Client: The target is proteasome assembly chaperone 3 from a gastropod: MAASVDDTRSKFPVSTNQVAYEVNGIPSEIVVSQFTDKLFIVVTQYKKIGTVLQINKEVILDEMQQASTVYNIKVLLGKDEPLTHVIAKNLTSEINTNKQIILTVALKDSSPQTVKILKSLIKDCVC

The starting design is an 82-residue minibinder: GKITFEDLFNVLYKLLSKSATIEEFAQVLYIFLKYYFADDEERYATVLKILNETVEKYEKSGDLEAFAEDFREKIRKYLEKQ

Predicted starting complex, target first:
Amino acid sequence: MAASVDDTRSKFPVSTNQVAYEVNGIPSEIVVSQFTDKLFIVVTQYKKIGTVLQINKEVILDEMQQASTVYNIKVLLGKDEPLTHVIAKNLTSEINTNKQIILTVALKDSSPQTVKILKSLIKDCVC
Amino acid sequence: GKITFEDLFNVLYKLLSKSATIEEFAQVLYIFLKYYFADDEERYATVLKILNETVEKYEKSGDLEAFAEDFREKIRKYLEKQ
Repeated sequence: MAASVDDTRSKFPVSTNQVAYEVNGIPSEIVVSQFTDKLFIVVTQYKKIGTVLQINKEVILDEMQQASTVYNIKVLLGKDEPLTHVIAKNLTSEINTNKQIILTVALKDSSPQTVKILKSLIKDCVC
Repeated sequence: GKITFEDLFNVLYKLLSKSATIEEFAQVLYIFLKYYFADDEERYATVLKILNETVEKYEKSGDLEAFAEDFREKIRKYLEKQ
């Protein structure tokens, strides 16, 4: 029997939260590891890494002193398509952090309903 | 194209090399290797064994660069034999 990640996780030096949840009938896994300057997030529905993205959020004030958040999204590995950026933005939109986010995404179902549920689960894991 | 092990490893190393200890970098490797080798339980078990042995080899020195080079080379050689 091969050792599993679960057997070694009790000794992890970095805070790691994990959830496994069925989203619209599809087994989904979220793993969040919080480093001092980075937040690593794995989101997978078929046990693969998928696309690896770097996300930086910046708050910008307009001339009316209204704040808005700008996402700087870079695909580090995998296919770089407009949908990729949209999903990454939505999945991380409720995370309140100044850390650089490293997100990996492997979805079978990228429907808005599924992304909405995953977004909430990711927020809960970041606490 | 498909993400190779070397591509994934190099990205993770570049992101963490200036701030992480060997143990912290290994933690990220444990997580990502679970998913990278998910289809191949035998390779996953072997890669984890190599990871554990390499962590142990460098834990006293704390030399992350030496750890990363040694681990990367060991895995490259292992995968080439497959």

How does it sit?

Consultant: Every structure and outcome here is a computed prediction, with no laboratory measurement behind it. The binder lays two helices across the target's strands. On helix 1, L8, V11, L15 and L16 cover a greasy patch of target residues: F35, F40, L76, L77 and I102. On helix 2, F32 and Y35 settle around target V42 and I49, while Q27 hydrogen-bonds to target V14 and T16. This design is our reference until a candidate beats it.

Client: Binder E24, on helix 2, rests against target P13 and V14. How does E24->L rate?

Consultant: Harmful to predicted binding. Leucine contacts target F35 instead, and binder Q27 loses both hydrogen bonds, which may add to the cost.

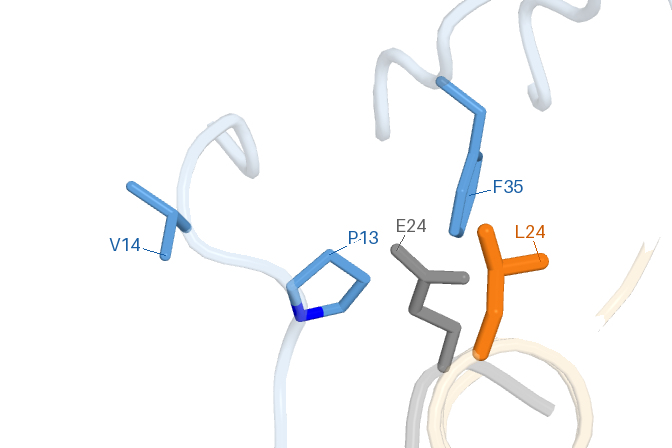
E24->L beside target P13, V14 and F35, with the old side chain gray, the new one orange and target residues blue. Dashes in these pictures mark polar contacts in a single prediction; some don't hold up in repeat predictions, and the text doesn't count them.

Client: Binder E41, on helix 3, only grazes target A2. How does E41->P compare with the reference?

Consultant: Its predicted affinity matches closely. Proline makes no lasting target contact, so probably little is at stake.

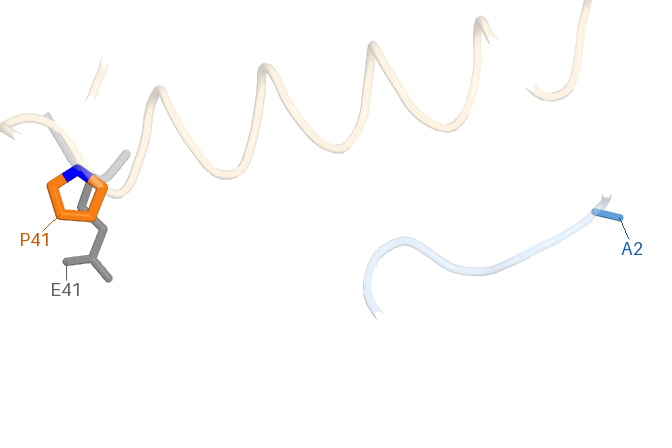
E41->P with target A2.

Client: Back at binder E24, against target P13 and V14, does E24->I gain or lose affinity?

Consultant: It loses predicted affinity. Isoleucine keeps target V14 and trades P13 for F35. Binder Q27's bonds survive, so their loss cannot explain both setbacks. This spot may simply suit polar glutamate better than a greasy side chain.

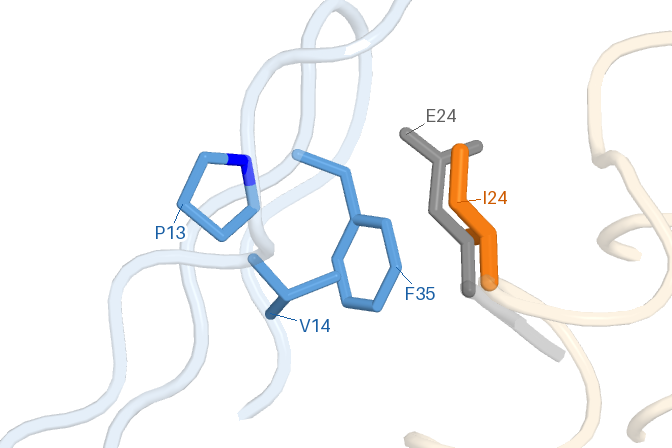
E24->I with target P13, V14 and F35.

Client: Binder L15, on helix 1, touches target K38, F40 and I102, with a backbone hydrogen bond to K38. Should L15->E be avoided?

Consultant: Yes, predicted binding drops. Glutamate still touches target I102 and forms a salt bridge with K38, but loses F40 and the backbone bond. The charge pair probably cannot repay the cost of putting a carboxylate among hydrophobic residues.

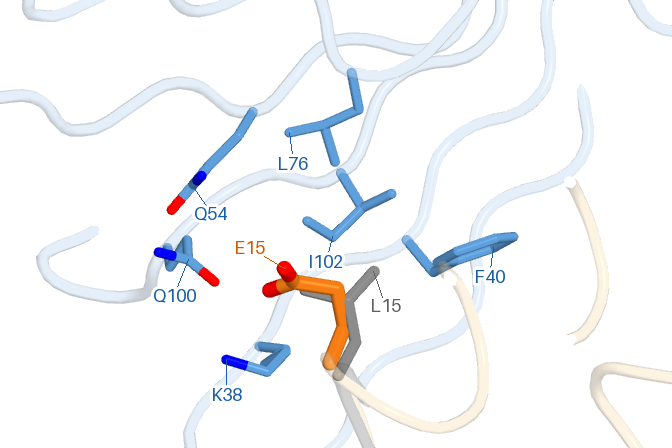
L15->E with target K38, F40, I102 and neighbors.

Client: Binder Y35, on helix 2, hydrogen-bonds to target E29 and contacts V31, V42, T44, K47 and I49. Would Y35->M help or hurt?

Consultant: It is predicted to hurt badly. Methionine retains target V42, T44 and I49 but gives up the rest, although binder L15 picks up target L76. A flexible chain apparently cannot replace tyrosine's broad ring and hydrogen-bonding hydroxyl.

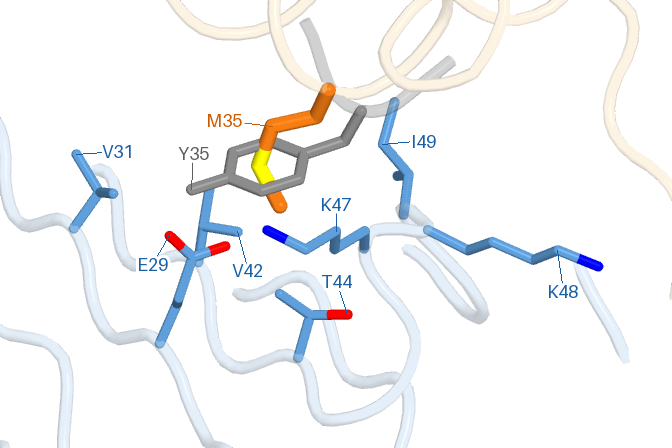
Y35->M with target E29, V31, V42, T44, K47 and I49.

Client: Binder E23, on helix 2, brushes target P13. Rate E23->D.

Consultant: Neutral, by the prediction. The shorter aspartate keeps both the charge and the faint contact, which likely explains why.

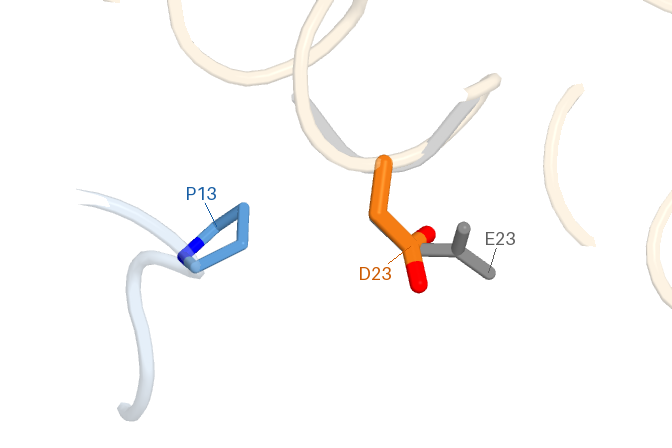
E23->D with target P13.

Client: Binder Y36, on helix 2, hardly reaches target I49. How does Y36->H compare?

Consultant: It outperforms the reference in predicted affinity, so H36 is carried forward. Histidine also just grazes target I49. Binder Y35 now presses against target E29, while binder Y30 leaves target F12. These small shifts don't clearly explain the gain.

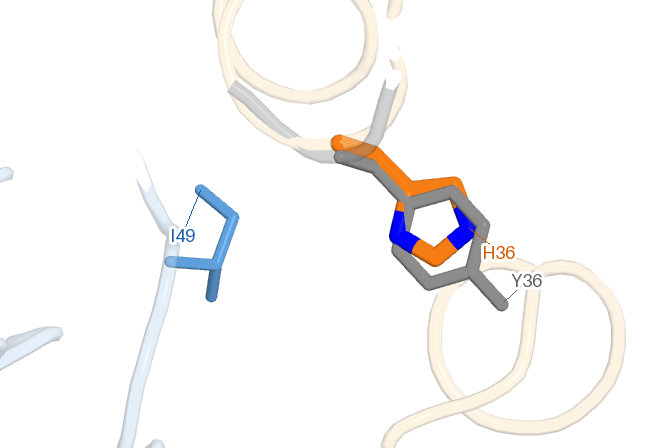
Y36->H with target I49.

Client: Binder F32, on helix 2, nestles among target F40, V42, I49 and T104. Tell me whether F32->V gains or loses affinity.

Consultant: It gains predicted affinity, and V32 joins H36 in the reference. Valine touches only target I49, but other contacts shift. Binder L16 moves from target F35 and F40 to K38 and I102, binder L15 stops leaning on target K38, and binder S19 hydrogen-bonds to target D37. The smaller side chain may let the binder settle differently.

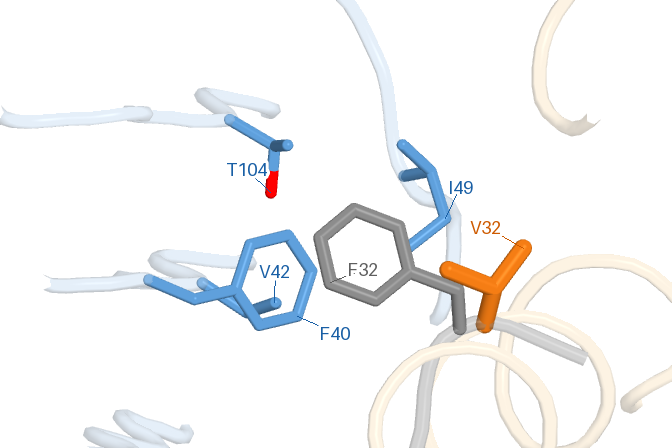
F32->V with target F40, V42, I49 and T104.

Client: Binder V28, on helix 2, now lies against target F35 and F40. Should V28->L be avoided?

Consultant: Not necessarily; it is predicted to be neutral, and the reference keeps valine. Leucine meets the same two rings, so either aliphatic side chain seems to fit.

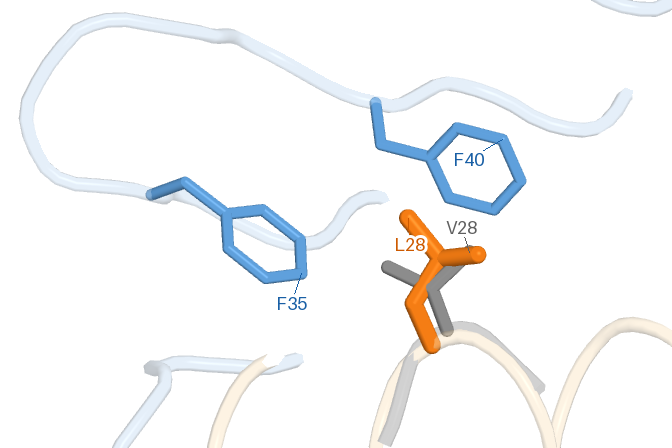
V28->L with target F35 and F40.

Client: In this reference, binder E23 leans on target F12. Would E23->A help or hurt?

Consultant: Neither, in the prediction. Alanine touches target P13 instead, as does binder E24. The charge at position 23 appears dispensable.

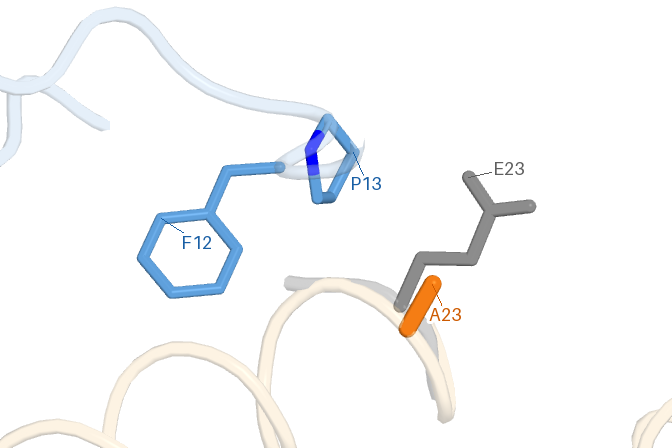
E23->A with target F12 and P13.

Client: Binder E41 currently has no persistent target contact. How would you rate E41->Q?

Consultant: Most likely neutral for predicted binding. Glutamine stays clear too, so removing the charge probably matters little. Binder E24 picks up target P13 without evident benefit.

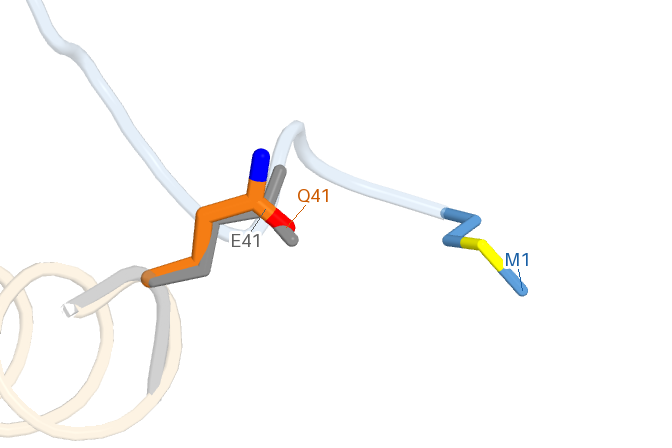
E41->Q with target M1.

Client: Binder S19, in the loop after helix 1, hydrogen-bonds to target D37. How does S19->T measure up?

Consultant: Its computed affinity is close to the reference's. Threonine preserves the bond, presumably through its own hydroxyl, and also rests against target D37. Binder E24 again meets target P13. Serine stays.

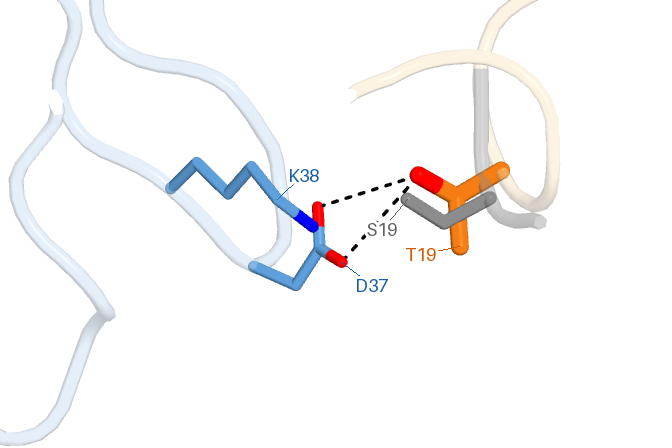
S19->T with target D37 and K38.

Client: With binder E41 still clear of the target, does E41->P gain or lose affinity on this reference?

Consultant: Neither; predicted affinity is essentially unchanged. Proline finds no stable partner, though binder E24 touches target P13. Position 41 seems tolerant because it lies outside the interface.

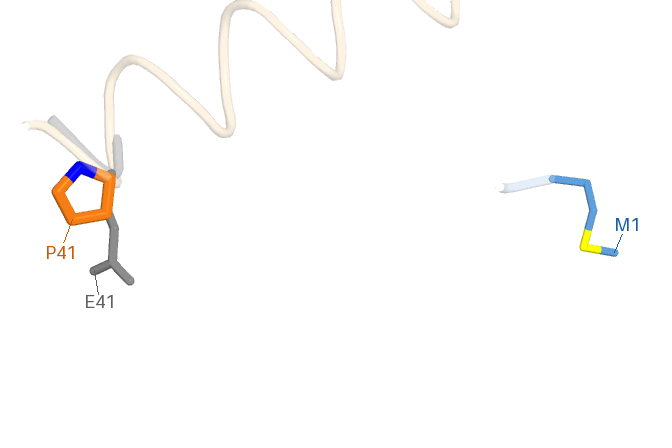
E41->P with target M1.

Client: Binder L8, on helix 1, contacts target I49 and L77. Is L8->F a swap to avoid?

Consultant: Not necessarily; modelled binding holds level, and leucine stays. Phenylalanine keeps both contacts and reaches target V52. The patch seems to accommodate a ring without rewarding it.

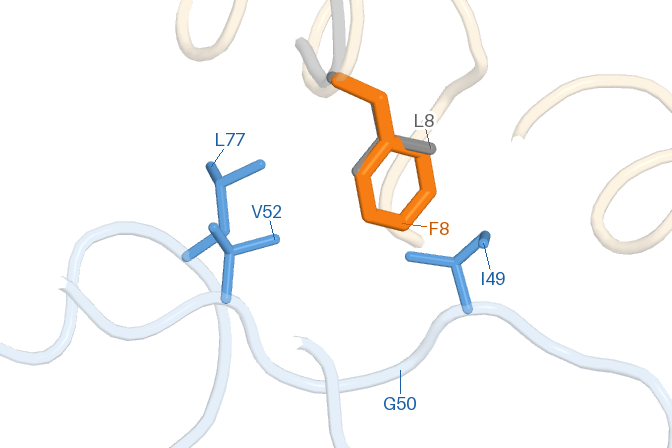
L8->F with target I49, G50, V52 and L77.

Client: Consider S17->K + V28->L + V32->F + A38->S. In the binder's loops, S17 has no regular target partner and A38 touches target K47. Binder V28 meets target F35 and F40, and binder V32 meets target I49. Would this candidate help or hurt?

Consultant: It is predicted to help, and all four swaps enter the reference. Binder K17 stays off the target, and L28 keeps the same partners. Binder F32 recovers target F40, V42 and T104, while binder S38 adds a hydrogen bond to the backbone of target K47. Binder L15 and L16 return to their starting contacts.

No single swap can take the credit. V28->L alone is neutral, and valine beats phenylalanine at position 32 in the earlier setting, so the better residue there may depend on its neighbors.

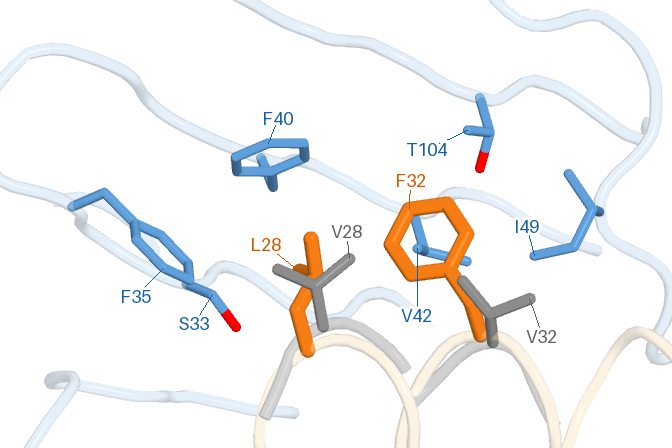
V32->F + V28->L with target S33, F35, F40, V42, I49 and T104.

Client: Binder D39, in the loop after helix 2, forms a salt bridge with target K48. Rate D39->Y.

Consultant: Neutral for predicted binding, so aspartate stays. Tyrosine lies against target K47 and K48 and hydrogen-bonds to the backbone of target Y46, plausibly offsetting the lost salt bridge.

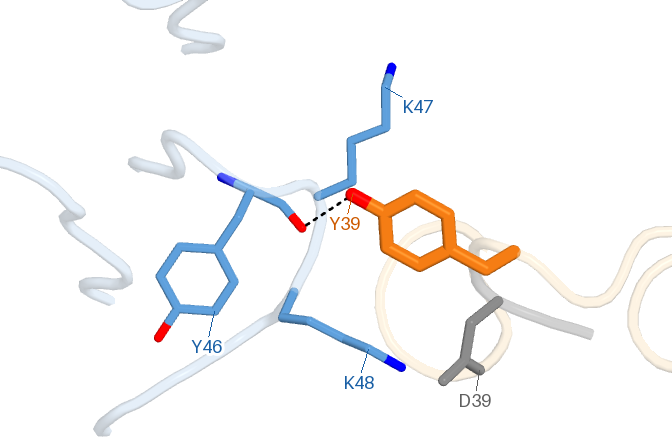
D39->Y with target Y46, K47 and K48.

Client: Which design comes out best?

Consultant: The one carrying S17->K + V28->L + Y36->H + A38->S relative to the start. Its predicted binding is far better than the starting design's, and its interface is modelled with confidence: GKITFEDLFNVLYKLLKKSATIEEFAQLLYIFLKYHFSDDEERYATVLKILNETVEKYEKSGDLEAFAEDFREKIRKYLEKQ

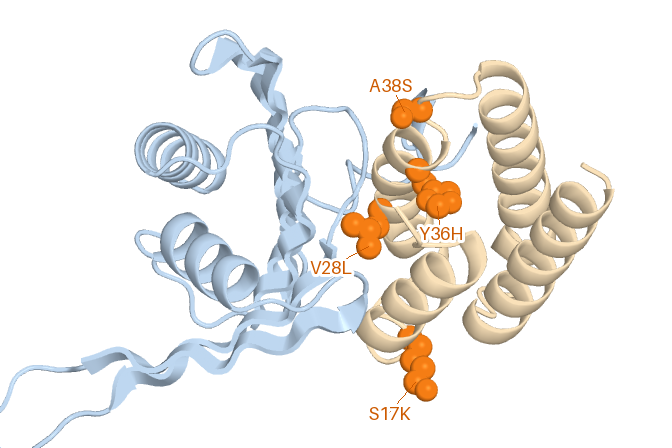
The whole final complex, with the target pale blue, the binder pale orange and side chains that differ from the start as orange spheres.

Client: What does this target want from a binder?

Consultant: The predictions favor a hydrophobic face bordered by polar contacts. On helix 1, binder positions 8, 11, 15 and 16 supply greasy side chains for the patch around target L77, I102 and F40. On helix 2, binder Y35 is the clearest anchor, combining broad ring contact with a hydrogen bond to target E29. Position 28 takes valine or leucine, and position 32 a hydrophobic residue whose best size may depend on context.

Around that face, the predictions favor histidine over tyrosine at binder position 36. The best design also has hydrogen bonds from binder Q27 and S38, though neither is tested alone, and binder position 39 can meet target K48 with aspartate or tyrosine. Binder positions 23 and 41 tolerate the swaps tried but gain nothing. The predictions argue against leucine or isoleucine at binder position 24, a negative charge at 15 and, above all, giving up the tyrosine at 35.